Designing a minibinder against a Xanthobacter PemK/MazF family toxin

How can a small helical protein grip a surface where hydrophobic patches, exposed backbone and charged side chains lie side by side? It has to cover the nonpolar parts while finding partners for the polar groups it shields from water. That is the problem at this site, formed by strands and loops of a type II toxin-antitoxin system PemK/MazF family toxin from Xanthobacter.

Target sequence, possibly one domain of the protein: MSTNPLMPGRIVHYVLPETNPRAGEIRPAIIVRVNTGLDHPGLGGLCNLKVVTDGPNDDFLPDLWVGSVPFSEQPEPGCWSWPRPVGLERPRS

Starting binder, 67 residues: PDYAREYNEAFEYLTDEQKEAVRRARKNGDFSLIDELDRKPELSENDSYFLIAVKSAEMMVRRARRQ

Here is the predicted structure of the unmutated complex.
């Protein structure tokens, strides 16, 4: 399937969790540590993330650190996913 | 992911002390006990199962609150 190596420095998508006023919104994040690899027999892909915040929409916080975030193939609150296009191409009139 | 399944499978690998810690976290709704694991420079195989159990339990609670 995917051959993306799971490693620190990867840019991923993080979905803000239910505890966040912007729950469900996607933020870019950087993997800063891999705790369990994607091939782990249990819950793989647990990573510590540094989340890139969106200025006024995140109370002007400079970033968020979130520990042991699980991987999800589909975007899900409180999980990270591999980045995928949003608004794929401009429609032609 | 199926967090309940992942929790149950990981729980079997835990020490008695770890099992008690996870039960307490679930009872109290306080999963901050994983902070020490997040800080360790290297996780043992046992640490990994402990982390999985705690995180799976936390995600079960979060999903339940959405419904």

Every structure and binding outcome described here is computed rather than measured. Each step makes two replacements in the parent sequence, meaning the best design so far, and is compared with that parent.

Step 1. What follows from changing binder Lys40 to Tyr in a loop and Arg66 to Gln in helix 4? Prediction: The variant underperforms in silico. In the parent, the Lys40 backbone hydrogen-bonds to target Arg33, while Arg66 forms salt bridges with target Glu18 and Glu76. Neutral glutamine cannot keep those charge pairs, a plausible cost, although the variant has no reliable modelled placement to inspect.

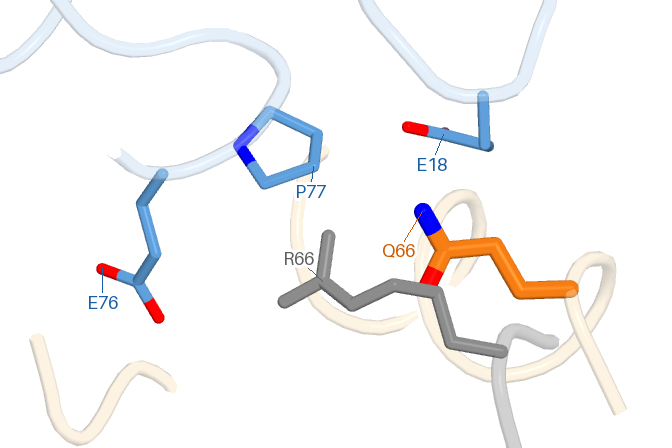
Arg66 to Gln near target Glu18, Glu76 and Pro77, with the old side chain gray, the new one orange and target residues blue. Only one of the repeated predictions is pictured each time, with dashes for its possible hydrogen bonds; the discussion ignores those that don't recur across predictions.

Step 2. How does the binder fare with Pro1 to Lys at its tip and Glu6 to Phe in helix 1? Prediction: It is predicted to bind more weakly. Position 1 leaves target Leu43 for Phe71 and Ser72. Phe6 still rests against target Gly42 and Leu43 but lacks glutamate's hydrogen bond to the Leu43 backbone. Binder Arg66 also loses its bridge to target Glu76, and these losses may outweigh the gains.

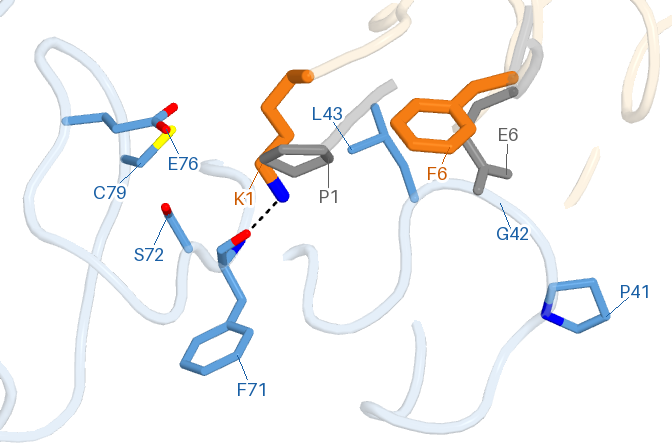
Pro1 to Lys and Glu6 to Phe, with target Gly42, Leu43, Phe71 and Ser72.

Step 3. What happens with Tyr3 to Ile in helix 1 and Lys55 to Leu in helix 4? Prediction: Much weaker binding is predicted. Both original residues contact target Pro70, and Lys55 also meets target Leu46 and hydrogen-bonds to the Ser68 backbone. A leucine side chain cannot make that bond, which may matter, but the variant's position on the target is uncertain.

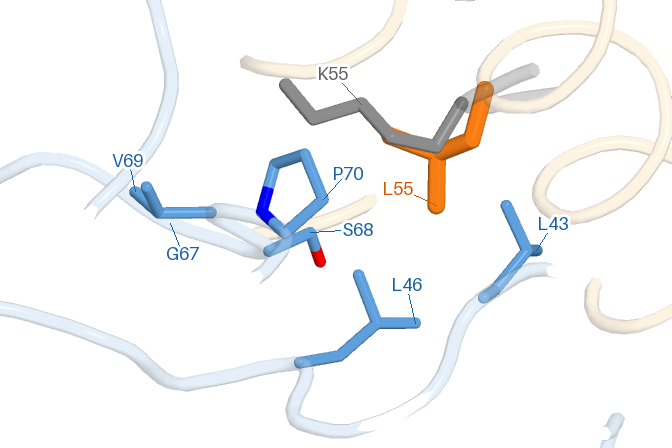
Lys55 to Leu beside target Leu46, Ser68 and Pro70.

Step 4. What is the effect of Ser48 to Phe and Ile52 to Phe, both in helix 4? Prediction: This pair underperforms in silico. Ser48 only grazes the target, whereas Ile52 sits against target Thr36, His40, Gly42 and Leu43. No dependable complex emerges, perhaps because two aromatic rings crowd this face of the helix.

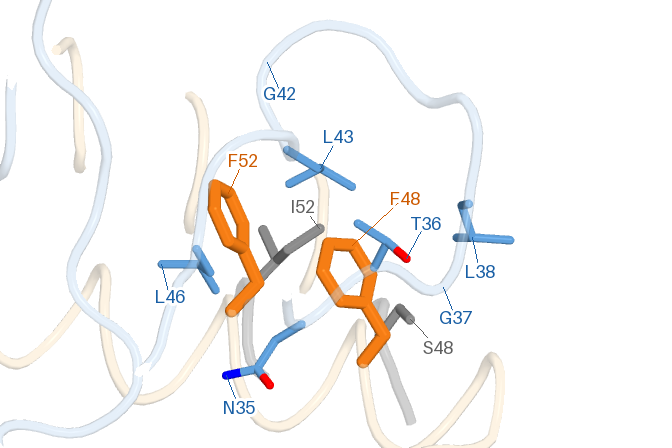
Ser48 to Phe and Ile52 to Phe, with target Asn35, Thr36, Gly42 and Leu43.

Step 5. How do Leu33 to Ala and Asp38 to Asn, both in helix 3, affect the binder? Prediction: It underperforms by a wide margin in silico. Binder Leu33 has no lasting target contact. Asp38 hydrogen-bonds to target Ser68, lies against Trp65 and Gly67, and bonds through its backbone to target Arg33 and Asn48. Asparagine keeps the shape but drops the charge, while alanine might loosen the binder's fold. With no trustworthy placement, both explanations stay open.

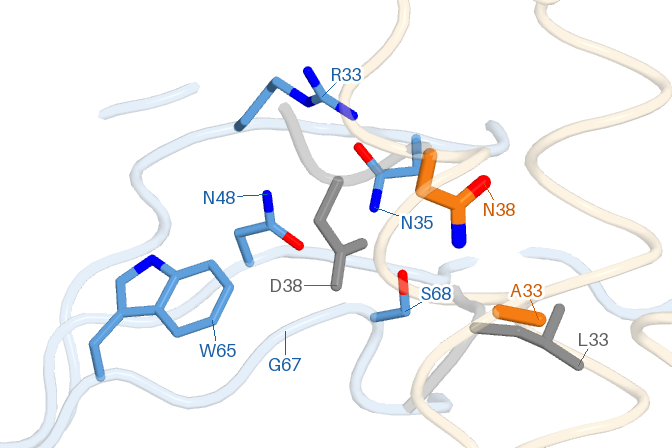
Asp38 to Asn and Leu33 to Ala, overlaid on the earlier design's pose near target Arg33, Trp65 and Ser68.

Step 6. What comes of Leu51 to Phe and Arg62 to Asn in helix 4? Prediction: The design is predicted to bind more weakly. Leu51 nestles among target Asn35, Leu46 and Ser68, while Arg62 merely brushes target Pro17 and Gly78. A rigid ring may fit the leucine's space poorly, though the new arrangement is unresolved.

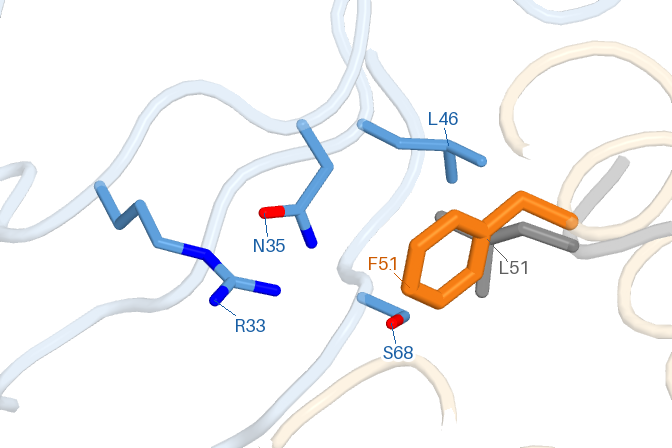
Leu51 to Phe among target Arg33, Asn35, Leu46 and Ser68.

Step 7. What about Asp38 to Tyr in helix 3 with Arg66 to Met in helix 4? Prediction: Binding is predicted to be far weaker. A bulky ring replaces the small acid beside target Trp65 and Ser68, and methionine offers no charge to target Glu18 and Glu76. Either could explain why the binder finds no convincing position.

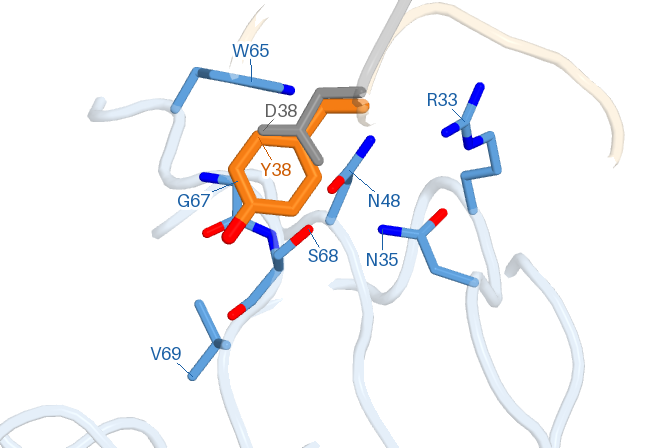
Asp38 to Tyr, overlaid on the earlier design's pose near target Arg33, Trp65 and Ser68.

Step 8. How does Lys55 to Leu combine with Arg63 to Tyr in helix 4? Prediction: The combination greatly underperforms in silico. The new side chains can reproduce neither the Lys55 hydrogen bond to target Ser68 nor the Arg63 salt bridge to target Glu76, and the docking is unreliable. Leu55 is shared with step 3, which casts suspicion on it without isolating it.

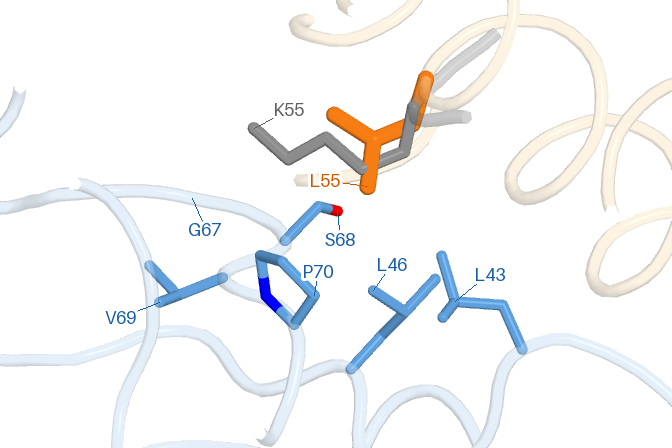
Lys55 to Leu near target Leu43, Leu46, Ser68 and Pro70.

Step 9. What results from Tyr13 to Leu in helix 1 and Asp16 to Pro in helix 2? Prediction: The variant outperforms in silico and becomes the parent sequence. Neither position touches the target consistently, before or after, so contacts do not explain the gain. An effect on the binder's own fold is possible.

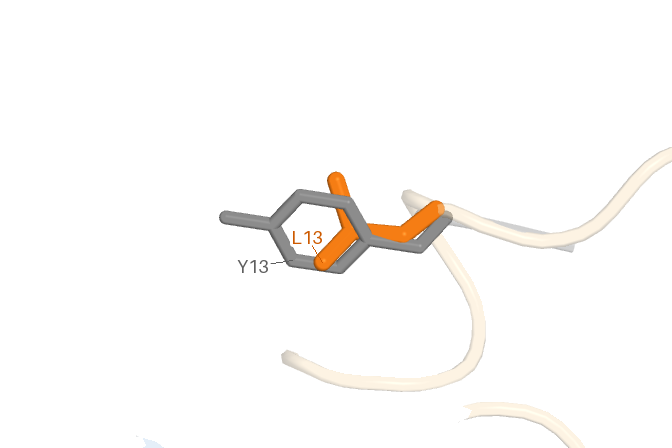
Tyr13 to Leu, with no target residue near enough to draw.

Step 10. What happens with Glu6 to Met in helix 1 and Ile52 to Ala in helix 4? Prediction: The design is predicted to bind more tightly, and both replacements carry forward. Met6 gives up a hydrogen bond to the target backbone but extends its packing from target Gly42 and Leu43 to Gly44 and Leu46. Ala52 releases target Thr36 and Gly42, keeping Leu43, while binder Ser48 gains a hydrogen bond to the backbone of target Asn35. A flexible chain paired with a small one may accommodate the target loop better.

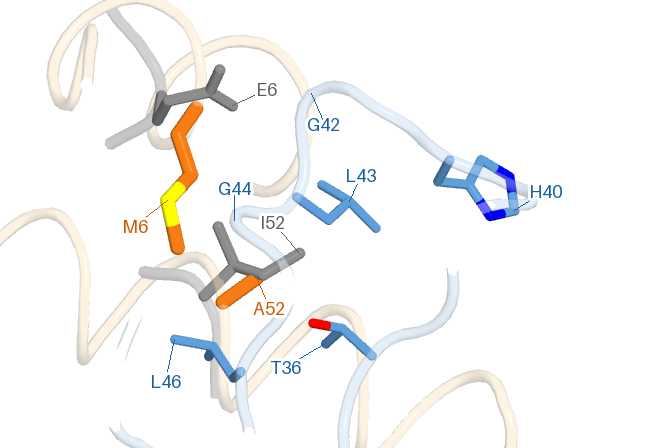
Glu6 to Met and Ile52 to Ala, with target Thr36, Gly42, Leu43, Gly44 and Leu46.

Step 11. How do Tyr49 to Phe and Leu51 to Thr in helix 4 fare? Prediction: They underperform heavily in silico. Tyr49 contacts target His40 and Leu43, and Leu51 contacts target Asn35, Leu46 and Ser68. Phenylalanine removes only a hydroxyl, so shorter, polar threonine seems the likelier cause, but no firm model of the complex is available to check.

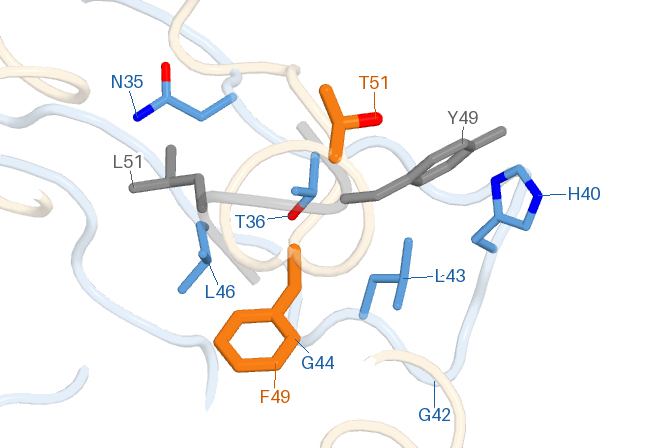
Tyr49 to Phe and Leu51 to Thr, overlaid on the earlier design's pose near target Asn35, His40, Leu43 and Leu46.

Step 12. What follows from binder Leu43 to Pro in a loop and Asp47 to Glu in helix 4? Prediction: The variant is predicted to bind much more weakly. Binder Leu43 lies against target Arg33 and Asn35, whereas proline meets target Trp65 and makes a backbone hydrogen bond to Arg33. Position 47 has no stable contact either way. The binder shifts and its Met6 loses target Gly44 and Leu46, possibly because proline reshapes the binder's loop.

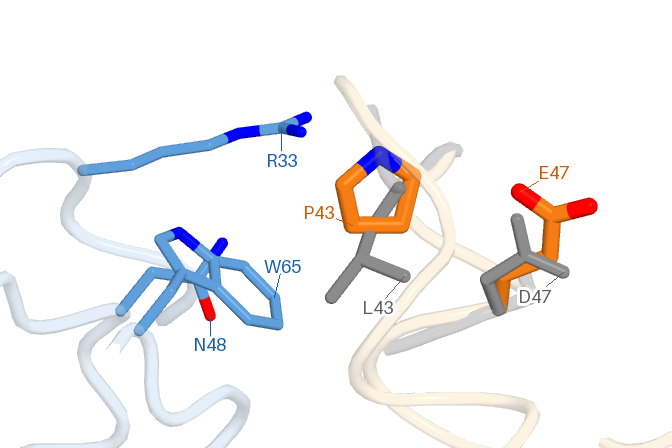
Binder Leu43 to Pro and Asp47 to Glu near target Arg33, Asn48 and Trp65, with the old binder overlaid on the new pose.

Step 13. What is the effect of Ala4 to Pro in helix 1 and Val54 to Leu in helix 4? Prediction: In silico, the pair underperforms severely. Neither position steadily engages the target, yet the binder moves, separating its Tyr3 from target Pro70 and its Met6 from target Leu43. Proline may distort the helix, or the larger leucine may disturb internal packing.

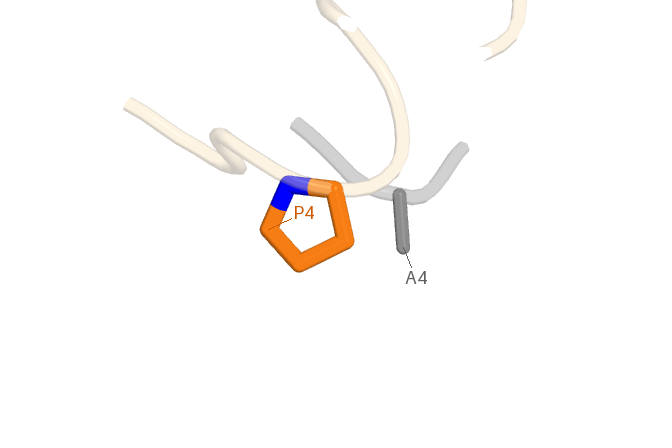
Ala4 to Pro, with no target residue within drawing range.

Step 14. What comes of Tyr3 to Trp in helix 1 and Tyr49 to Arg in helix 4? Prediction: Tighter binding is predicted, making this the parent sequence. Tyr3 touches only target Pro70, while the broader tryptophan ring also reaches Leu43 and Cys79. Arg49 gives up tyrosine's packing and just skims target His40, which binder Glu45 now hydrogen-bonds and binder Ser48 leans against. Binder Leu13 also reaches target Pro41. These gains plausibly offset Met6 losing target Gly44 and Leu46.

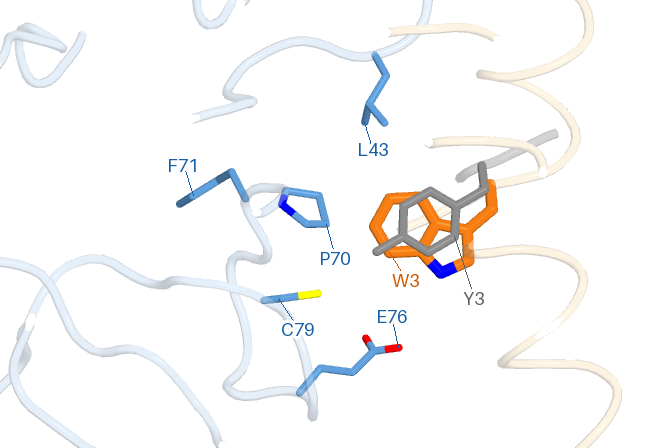
Tyr3 to Trp beside target Leu43, Pro70 and Cys79.

Step 15. How does the binder respond to Asp38 to Asn in helix 3 and Glu42 to Asp in the following loop? Prediction: It is predicted to bind far more weakly. Asn38 trades aspartate's contacts with target Arg33, Trp65 and Ser68 for a hydrogen bond to the Gly67 backbone, and the binder changes position. Binder residue 42 loses only a marginal touch on target Arg33, which suggests that the aspartate at 38 matters more.

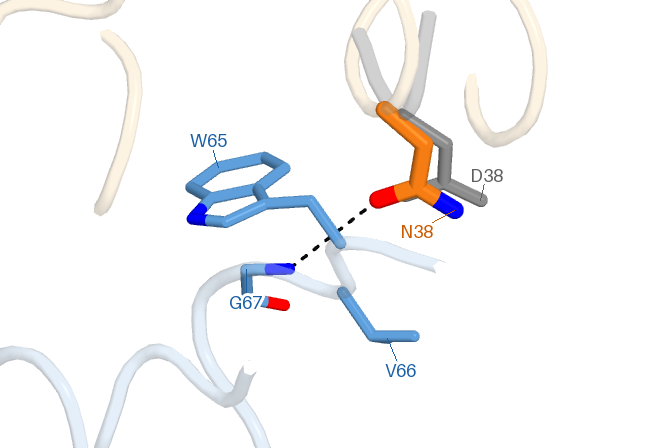
Asp38 to Asn near target Trp65, Val66 and Gly67, with the old binder overlaid on the new pose.

Step 16. What results from Met6 to Ile in helix 1 and Ala52 to Leu in helix 4? Prediction: The variant underperforms sharply in silico. Ile6 loses methionine's hold on target Gly42 and Leu43, and position 52 moves from target Leu43 to Gly42 and Leu46. Binder Trp3 also loses target Leu43 and Cys79. Shorter reach at 6 or extra bulk at 52 may spoil the fit around this loop.

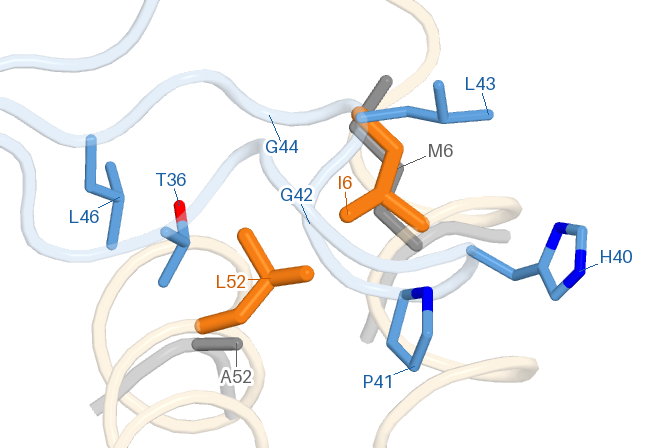
Met6 to Ile and Ala52 to Leu, with target Gly42, Leu43 and Leu46.

The best design overall comes from step 14 and is predicted to bind far more tightly than the start, with a confidently modelled interface. It carries Tyr3 to Trp, Glu6 to Met, Tyr13 to Leu, Asp16 to Pro, Tyr49 to Arg and Ile52 to Ala.

Final sequence: PDWARMYNEAFELLTPEQKEAVRRARKNGDFSLIDELDRKPELSENDSRFLAAVKSAEMMVRRARRQ

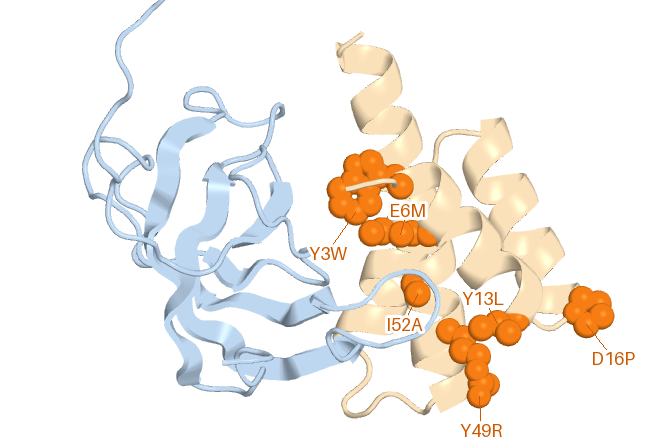
The final complex, with the target pale blue, the binder pale orange and side chains that differ from the start as orange spheres.

What does this target want from a binder? Because the replacements come in pairs, preferences at single positions are inferences. Around target Leu43 and Pro70, the predictions favor a broad aromatic at binder position 3, a flexible nonpolar chain at 6 and a small residue at 52. They also favor leucine at 51, against target Asn35, Leu46 and Ser68.

Among polar contacts, the predictions favor keeping binder Asp38 and Lys55, both hydrogen-bonded to target Ser68, and Arg63 and Arg66, facing the acidic patch of target Glu18 and Glu76. They disfavor removing those charges, adding bulk at 52, or putting an aromatic or small polar residue at 51. Proline at binder position 4 or 43 also looks worth avoiding, since each accompanies a displaced binder and much weaker predicted binding.